The target was an MPN domain-containing protein from Thermodesulfobacteriota, and the sequence used may represent just one of its domains.

Target sequence: MLKITRNIVDEMIRHGRAAAPLEACGYLAEKDGVVCKCIAMKNIDASPVHYSMDPAQQFAAIRSCRAEGLTIRAVYHSHPETGAYPSAEDIKLAFDPAVSYVIVSLAESTPCINSFTIRDHAVFSEKIEIIGSTANARCGGVLRP

Starting minibinder, 68 residues: MAERYVYVLIPLDPDPPEGVLPVSKRGFTDAELDRLAREAGYEVLRIPDDADVLAAVKRRLRKLGLIQ

The predicted pose of the binder on its target:
């Protein structure tokens, strides 16, 4: 189960909308079992159907999470025109069964968000619990655009 | 024209909470990427993308003692 505060869900959606029609990508970081930080990254592919994180931003995110005592809990990206399900390439590049893969679909006017775990190329749905933002707004520092 | 490699960050220490992550080489030399990764506590594994990438990652992790 992925536990995430509502403000972080809103940040992912905002990033996906701002990047459309290109894919947005980034990390979700957790503390004490709750995702409390969204780390938006530049998609250097600049593509509506592919993403690659900017390596400098990726390494900065890793160091920031260490410094703040946060764990990278999920990789997220957006699908501007397709459903919230991992592509064949997403599955091929999924090396860590402990990390969640969160996909925000903007194909319809109401965003659809799904979380998956991926092990040996098999995809498993993961339940999302959205935590009330008041209690969890304190989880960590926020990288604001 | 056929730069068909997957680049993967392999953690150097079995105690870090981080896992295995893909990384892009775009805009960097191999030496630059290796330096950035090492500073972050990783090594870079370079795997042809037409290879069995998951098997290559698992083989490296076993060699490092990070998985069985």
């Amino acid at each position: 189960m992925l536990k995430i505060t509502r403000n972080i869900v809103d940040e992912m959606i905002r990033h996906g909308r701002a990047a459309a029609p290109l894919e947005a990508c980034g990390y979700l970081a957790e503390k004490d079992g709750v995702v409390c930080k969204c780390i938006a990254m530049k998609n250097i592919d600049a593509s509506p159907v592919h993403y690659s994180m900017d390596p400098a931003q990726q390494f900065a995110a890793i160091r920031s999470c260490r410094a703040e005592g946060l764990t990278i809990r999920a990789v997220y990206h957006s699908h501007p025109e397709t459903g919230a399900y991992p592509s064949a390439e997403d599955i091929k590049l999924a090396f860590d069964p402990a990390v969640s893969y969160v996909i925000v679909s903007l194909a319809e006017s109401t965003p659809c968000i799904n979380s998956f775990t991926i092990r040996d190329h098999a995809v498993f749905s993961e339940k999302i619990e959205i935590i009330g933002s008041t209690a969890n707004a304190r989880c960590g520092g926020v990288l604001r655009p | 024209m056929a730069e068909r490699y997957v680049y993967v960050l392999i953690p150097l220490d079995p105690d870090p909470p981080e896992g295995v992550l893909p990384v892009s080489k775009r805009g960097f030399t191999d030496a630059e990427l290796d330096r950035l990764a090492r500073e972050a506590g990783y090594e870079v594994l370079r795997i042809p993308d037409d290879a069995d990438v998951l098997a290559a990652v698992k083989r490296r992790l076993r060699k490092l003692g990070l998985i069985q």

The site included a helical stretch of the target bearing P55, Q58, F59, I62, R63 and R66, a second region running from K92 and L93 into a loop with F95 and D96, and further loops carrying I44 and D120. It thus offered both nonpolar and charged side chains. All structures and binding effects described here were computed, and none was measured. Each variant was made from the working design, meaning the best design up to that point.

## Variant 1: L36Q

The modelled interface after L36Q was plausibly more stable. In the binder's first helix, L36 had rested against target F59. Glutamine kept that contact and added a hydrogen bond to target R63, while binder V23 and F28 gained contacts along the same target helix. Glutamine probably suited this spot because its methylene groups could lie against the ring while its amide reached the arginine. L36Q was carried forward.

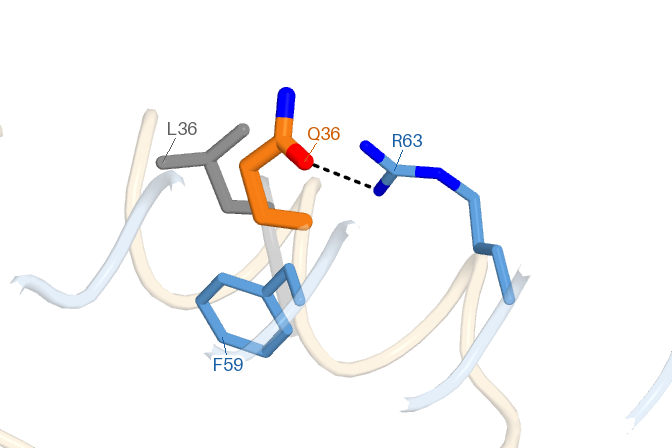
L36Q with target F59 and R63, showing the old side chain in gray, the new one in orange and target residues in blue. Each close-up shows one of several predicted models, with close polar atoms joined by dashes; the description keeps to bonds found in a majority of the models.

## Variant 2: P17Q+S24F+R26H

With P17Q+S24F+R26H, the binder was predicted to grip the target far worse. Among these binder loop residues, Q17 only grazed target T71, and F24 touched target P55 as serine had. Binder R26 had lain against target I44 and hydrogen-bonded to its backbone, and the shorter histidine did neither. The backbone hydrogen bond from binder P22 to target Q58 also disappeared. These losses may explain the result, although no single change could be blamed. The variant was dropped.

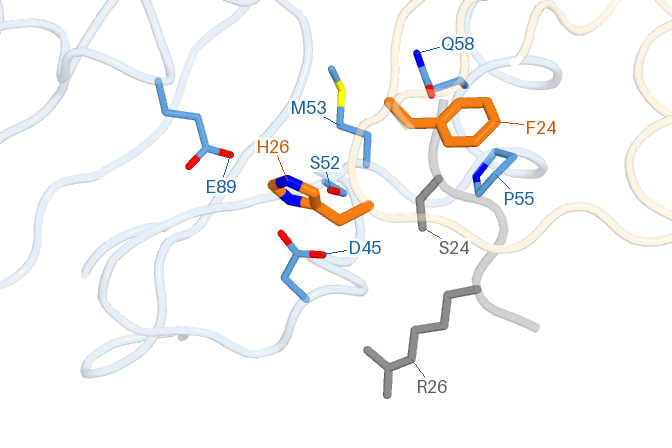
S24F and R26H, with the old binder laid onto the new pose, near target D45, S52, P55 and Q58.

## Variant 3: V23I+D49E+K58E

As a result of V23I+D49E+K58E, predicted affinity fell sharply. In the binder's loops, I23 added a contact with target P55, and E49 lost a faint one with target K92. In its second helix, K58 had formed a salt bridge with target D120, and glutamate put two negative charges close together instead. Repulsion was a likely cause, though this variant did not isolate it. The working design stayed as it was.

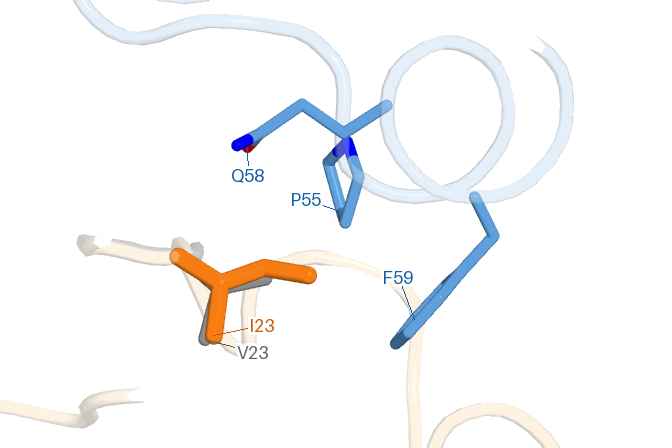
V23I beside target P55, Q58 and F59.

## Variant 4: V57I

Relative to the working design, V57I was expected to bind about the same. Both side chains met target F95 from the binder's second helix, while binder V20 lost touch with target F95 and binder V23 with target Q58. The extra carbon seemed to offer no net benefit, and valine stayed.

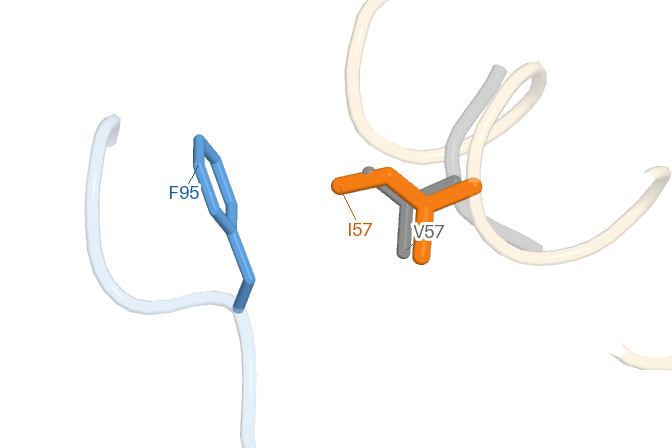
V57I beside target F95.

## Variant 5: V53L

The V53L variant, built from the working design, was predicted to be the stronger binder. Also in the binder's second helix, V53 had touched target F95. Leucine held that contact and reached target K92 too, although binder V6 lost its contact with target F95. The longer side chain plausibly covered more nonpolar surface, which a lysine can supply through its hydrocarbon stem. V53L joined the working design.

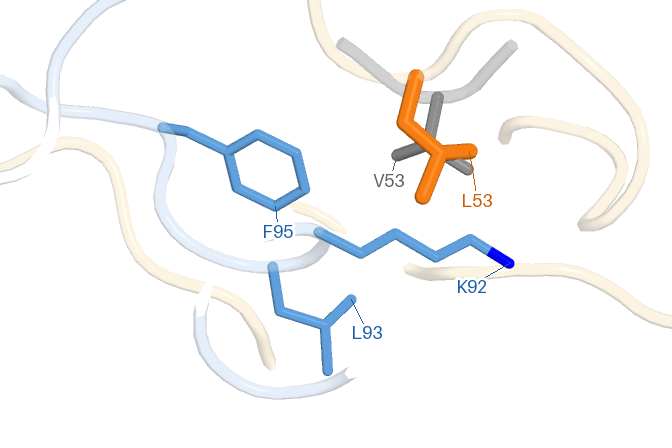
V53L with target K92, L93 and F95.

## Variant 6: K58L

The modelled interface after K58L was plausibly less stable. Binder K58 gave up its salt bridge with target D120, and leucine settled against target F95 instead. Several binder residues already surrounded that ring, so another nonpolar neighbour apparently could not make up for the lost charge pair. Lysine was retained.

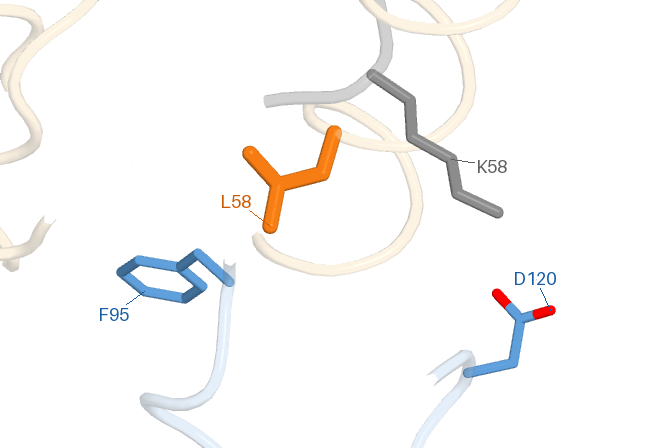
K58L with target F95 and D120.

## Variant 7: V23I

With V23I alone, the binder's computed grip on the target was about the same. Valine in this binder loop had contacted target Q58 and F59, and isoleucine extended to target P55 as well. An added contact therefore did not guarantee a gain. The result also suggested that V23I had not, by itself, caused the drop in variant 3. It was not adopted here.

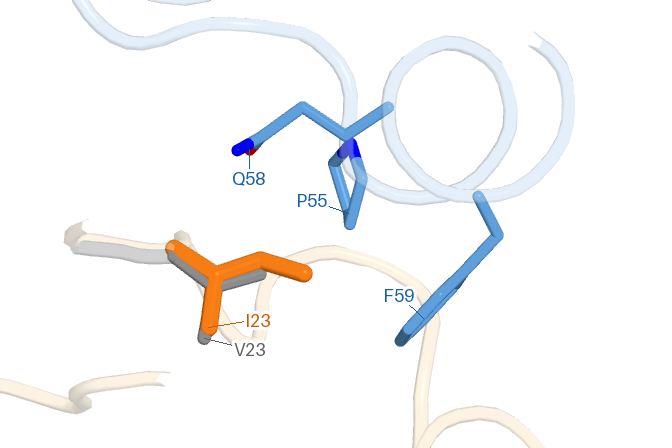
V23I with target P55, Q58 and F59.

## Variant 8: E18Q+V20Y+L54Y

As a result of E18Q+V20Y+L54Y, predicted affinity decreased. Neutralizing binder loop residue E18 removed its salt bridge with target R66. Binder Y20 kept the backbone hydrogen bond to target D96 but lost valine's contact with target F95. In the binder's second helix, Y54 also left that ring, while gaining a contact with target R119 and a hydrogen bond to the backbone of target D120. The losses presumably outweighed the gains, though their shares could not be separated. None of the changes was kept.

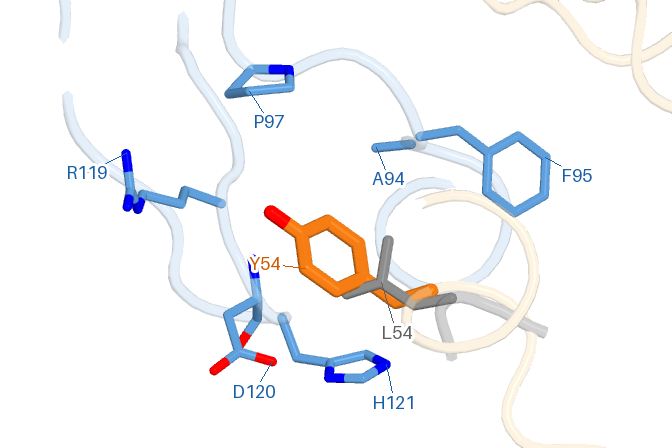
L54Y near target F95, R119, D120 and H121.

## Variant 9: D13N

Compared with the working design, D13N probably bound about the same in the model. Neither aspartate nor asparagine made a lasting contact with the target from this binder loop, which may be why removing the charge mattered so little. Aspartate remained.

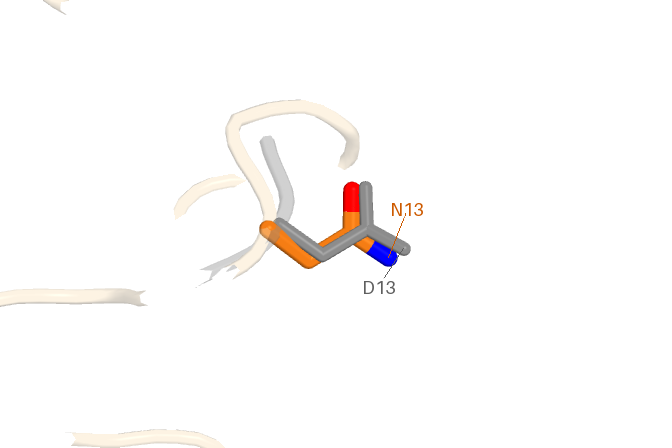
D13N, with no target residue close enough to be drawn.

## Variant 10: L33I+E39D+V57M

Built from the working design, L33I+E39D+V57M was predicted to be the weaker binder. In the binder's first helix, I33 still met target F59, and position 39 had no persistent contact before or after. Binder M57 lost valine's contact with target F95. Binder V20 and P22 also left that ring, and binder L53 left target K92, although binder V6 and L21 gained contacts. Looser packing around target F95 was a reasonable explanation, but it could not be assigned to one change. The variant was set aside.

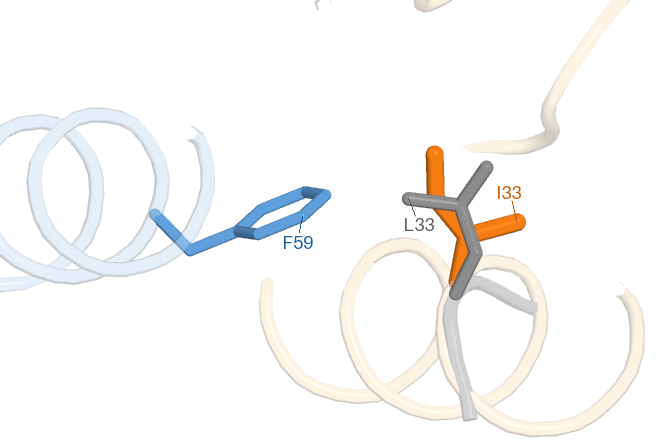
L33I beside target F59.

## Variant 11: L33E

The modelled interface after L33E was plausibly far less stable. Binder L33 had sat against target F59, but the variant could not be placed reliably on the target, so its new contacts were unknown. On general grounds, a carboxylate is costly to bury in a nonpolar patch, and it might also have disturbed the binder's own packing. Leucine stayed.

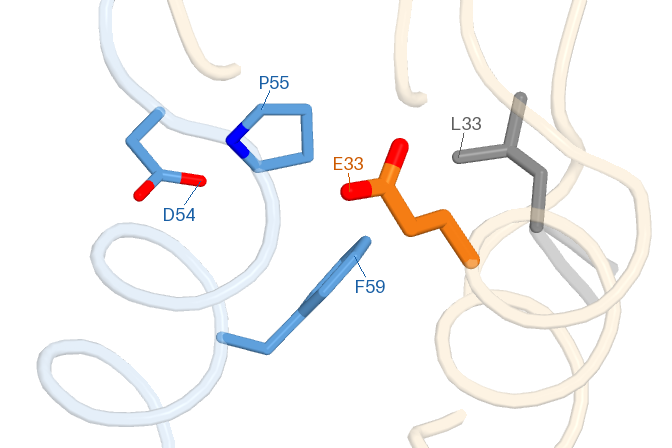
L33E with target D54, P55 and F59.

## Variant 12: G19P+V23I+D49E

With G19P+V23I+D49E, the binder was predicted to grip the target better. All three changes lay in binder loops. G19 had only brushed target D96, whereas proline nestled against target I72. I23 again added target P55. E49 lost the backbone hydrogen bond that aspartate had made to target K92, leaving a glancing contact.

Proline may have helped by adding nonpolar contact and stiffening the loop, but it was never tested alone. Since V23I and D49E had also appeared in variant 3, suspicion for that earlier drop fell more heavily on K58E. All three changes in this variant were carried forward.

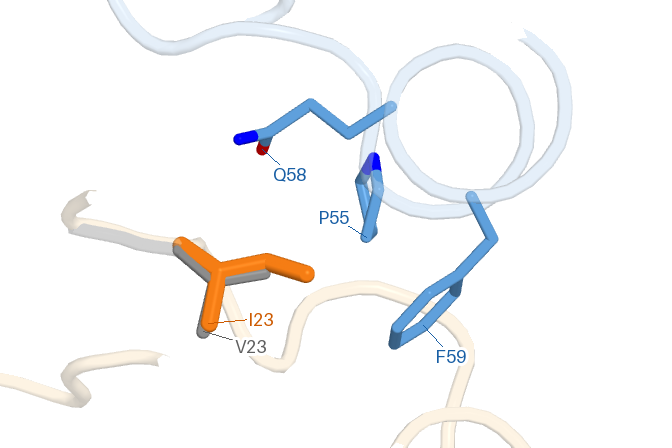
V23I next to target P55, Q58 and F59.

## Variant 13: I23N

As a result of I23N, predicted affinity dropped steeply. Binder I23 had spanned target P55, Q58 and F59. Asparagine, similar in size but polar, exchanged all that packing for a hydrogen bond to target Q58, while binder P19 gained a contact with target V99. Given that valine and isoleucine had performed alike, position 23 appeared to depend more on nonpolar character than on exact size. Isoleucine was retained.

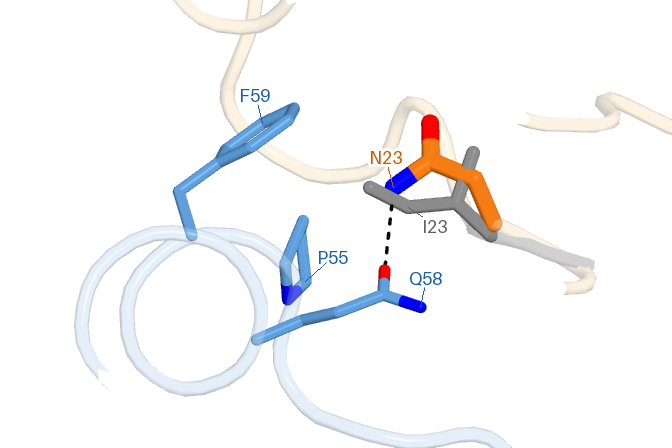
I23N beside target P55, Q58 and F59.

## Variant 14: V6Y

Relative to the working design, V6Y was expected to bind about equally well. On the binder's first strand, V6 had touched target L93. Tyrosine preserved this and added both packing and a hydrogen bond with target K92, while binder V20 lost its packing against target D96. Competition from water may have limited the value of the new bond. The change was not kept.

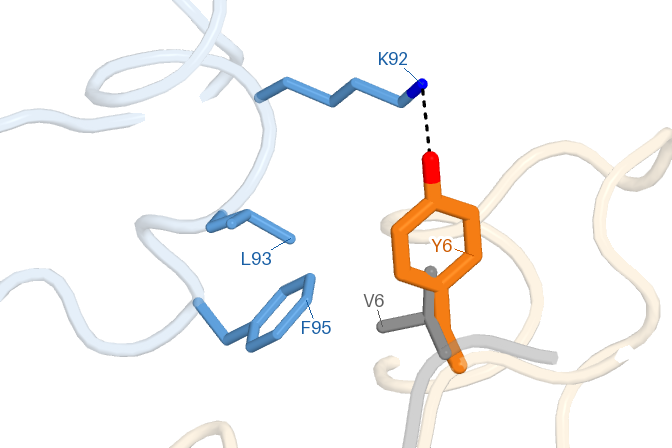
V6Y with target K92, L93 and F95.

## Variant 15: L53W

The L53W variant was predicted to be neither a stronger nor a weaker binder than the working design. Tryptophan kept leucine's contacts with target K92 and F95 and added target L93. Binder position 53 evidently had room for a large ring, but leucine may already have covered the useful surface, and it remained in place.

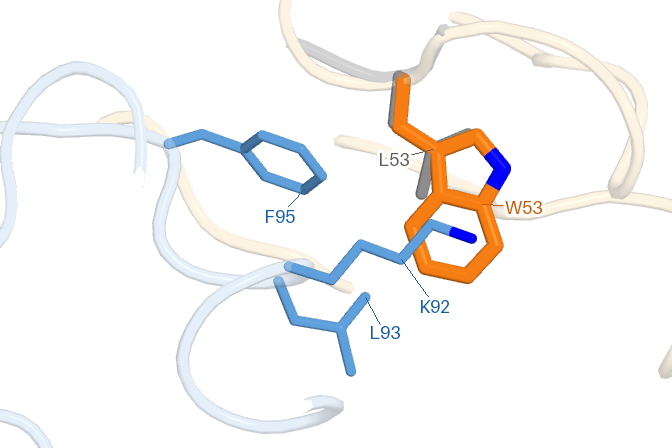
L53W with target K92, L93 and F95.

## Variant 16: P22V

The modelled interface after P22V was plausibly as stable as before. Valine preserved both roles of this binder loop residue, a backbone hydrogen bond to target Q58 and contact with target F95, although binder V20 slipped off that ring. Another small nonpolar side chain thus seemed able to serve here. The working design kept proline.

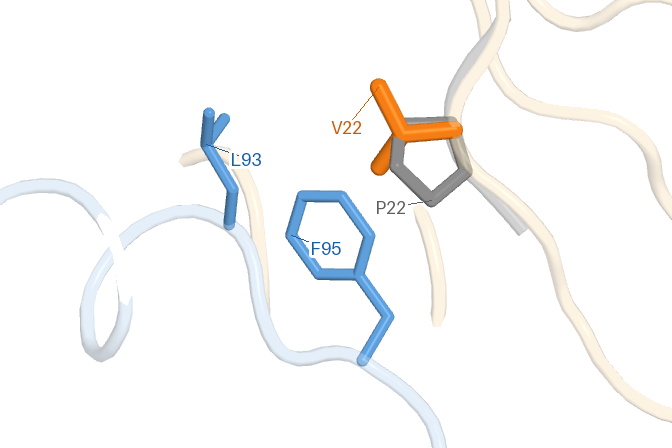
P22V with target L93 and F95.

## The final design and its lessons

The best design overall was variant 12, which carried G19P+V23I+L36Q+D49E+V53L relative to the start. It was predicted to bind far better than the starting design, and its interface was modelled with confidence.

Final sequence: MAERYVYVLIPLDPDPPEPVLPISKRGFTDAELDRQAREAGYEVLRIPEDADLLAAVKRRLRKLGLIQ

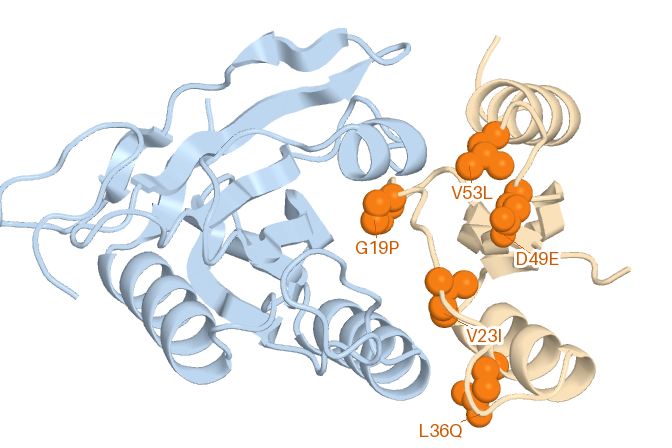
The whole final complex, with the target in pale blue, the binder in pale orange and side chains that differ from the start as orange spheres.

The predictions favored nonpolar cover for two target rings. Target F59 was surrounded by binder L9, I23, F28, L33 and A37, and target F95 by binder V8, V20, P22, L53, L54 and V57. On the binder, position 23 suited valine or isoleucine, and position 53 did better with leucine than valine, with no further gain from tryptophan.

Around these patches, the predictions favored matched polar partners: glutamine at binder position 36 for target R63, and lysine at 58 for target D120. Binder E18 with target R66, binder R26 with target I44, and binder P19 with target I72 also looked useful, although that evidence came only from combined changes.

The predictions disfavored asparagine at binder position 23, glutamate at 33, loss of the positive charge at 58, and combinations that pulled several side chains off target F95. Extra bulk or a new hydrogen bond did not reliably help, and the single changes that improved predicted binding both kept their ring contact while reaching a neighbouring target residue.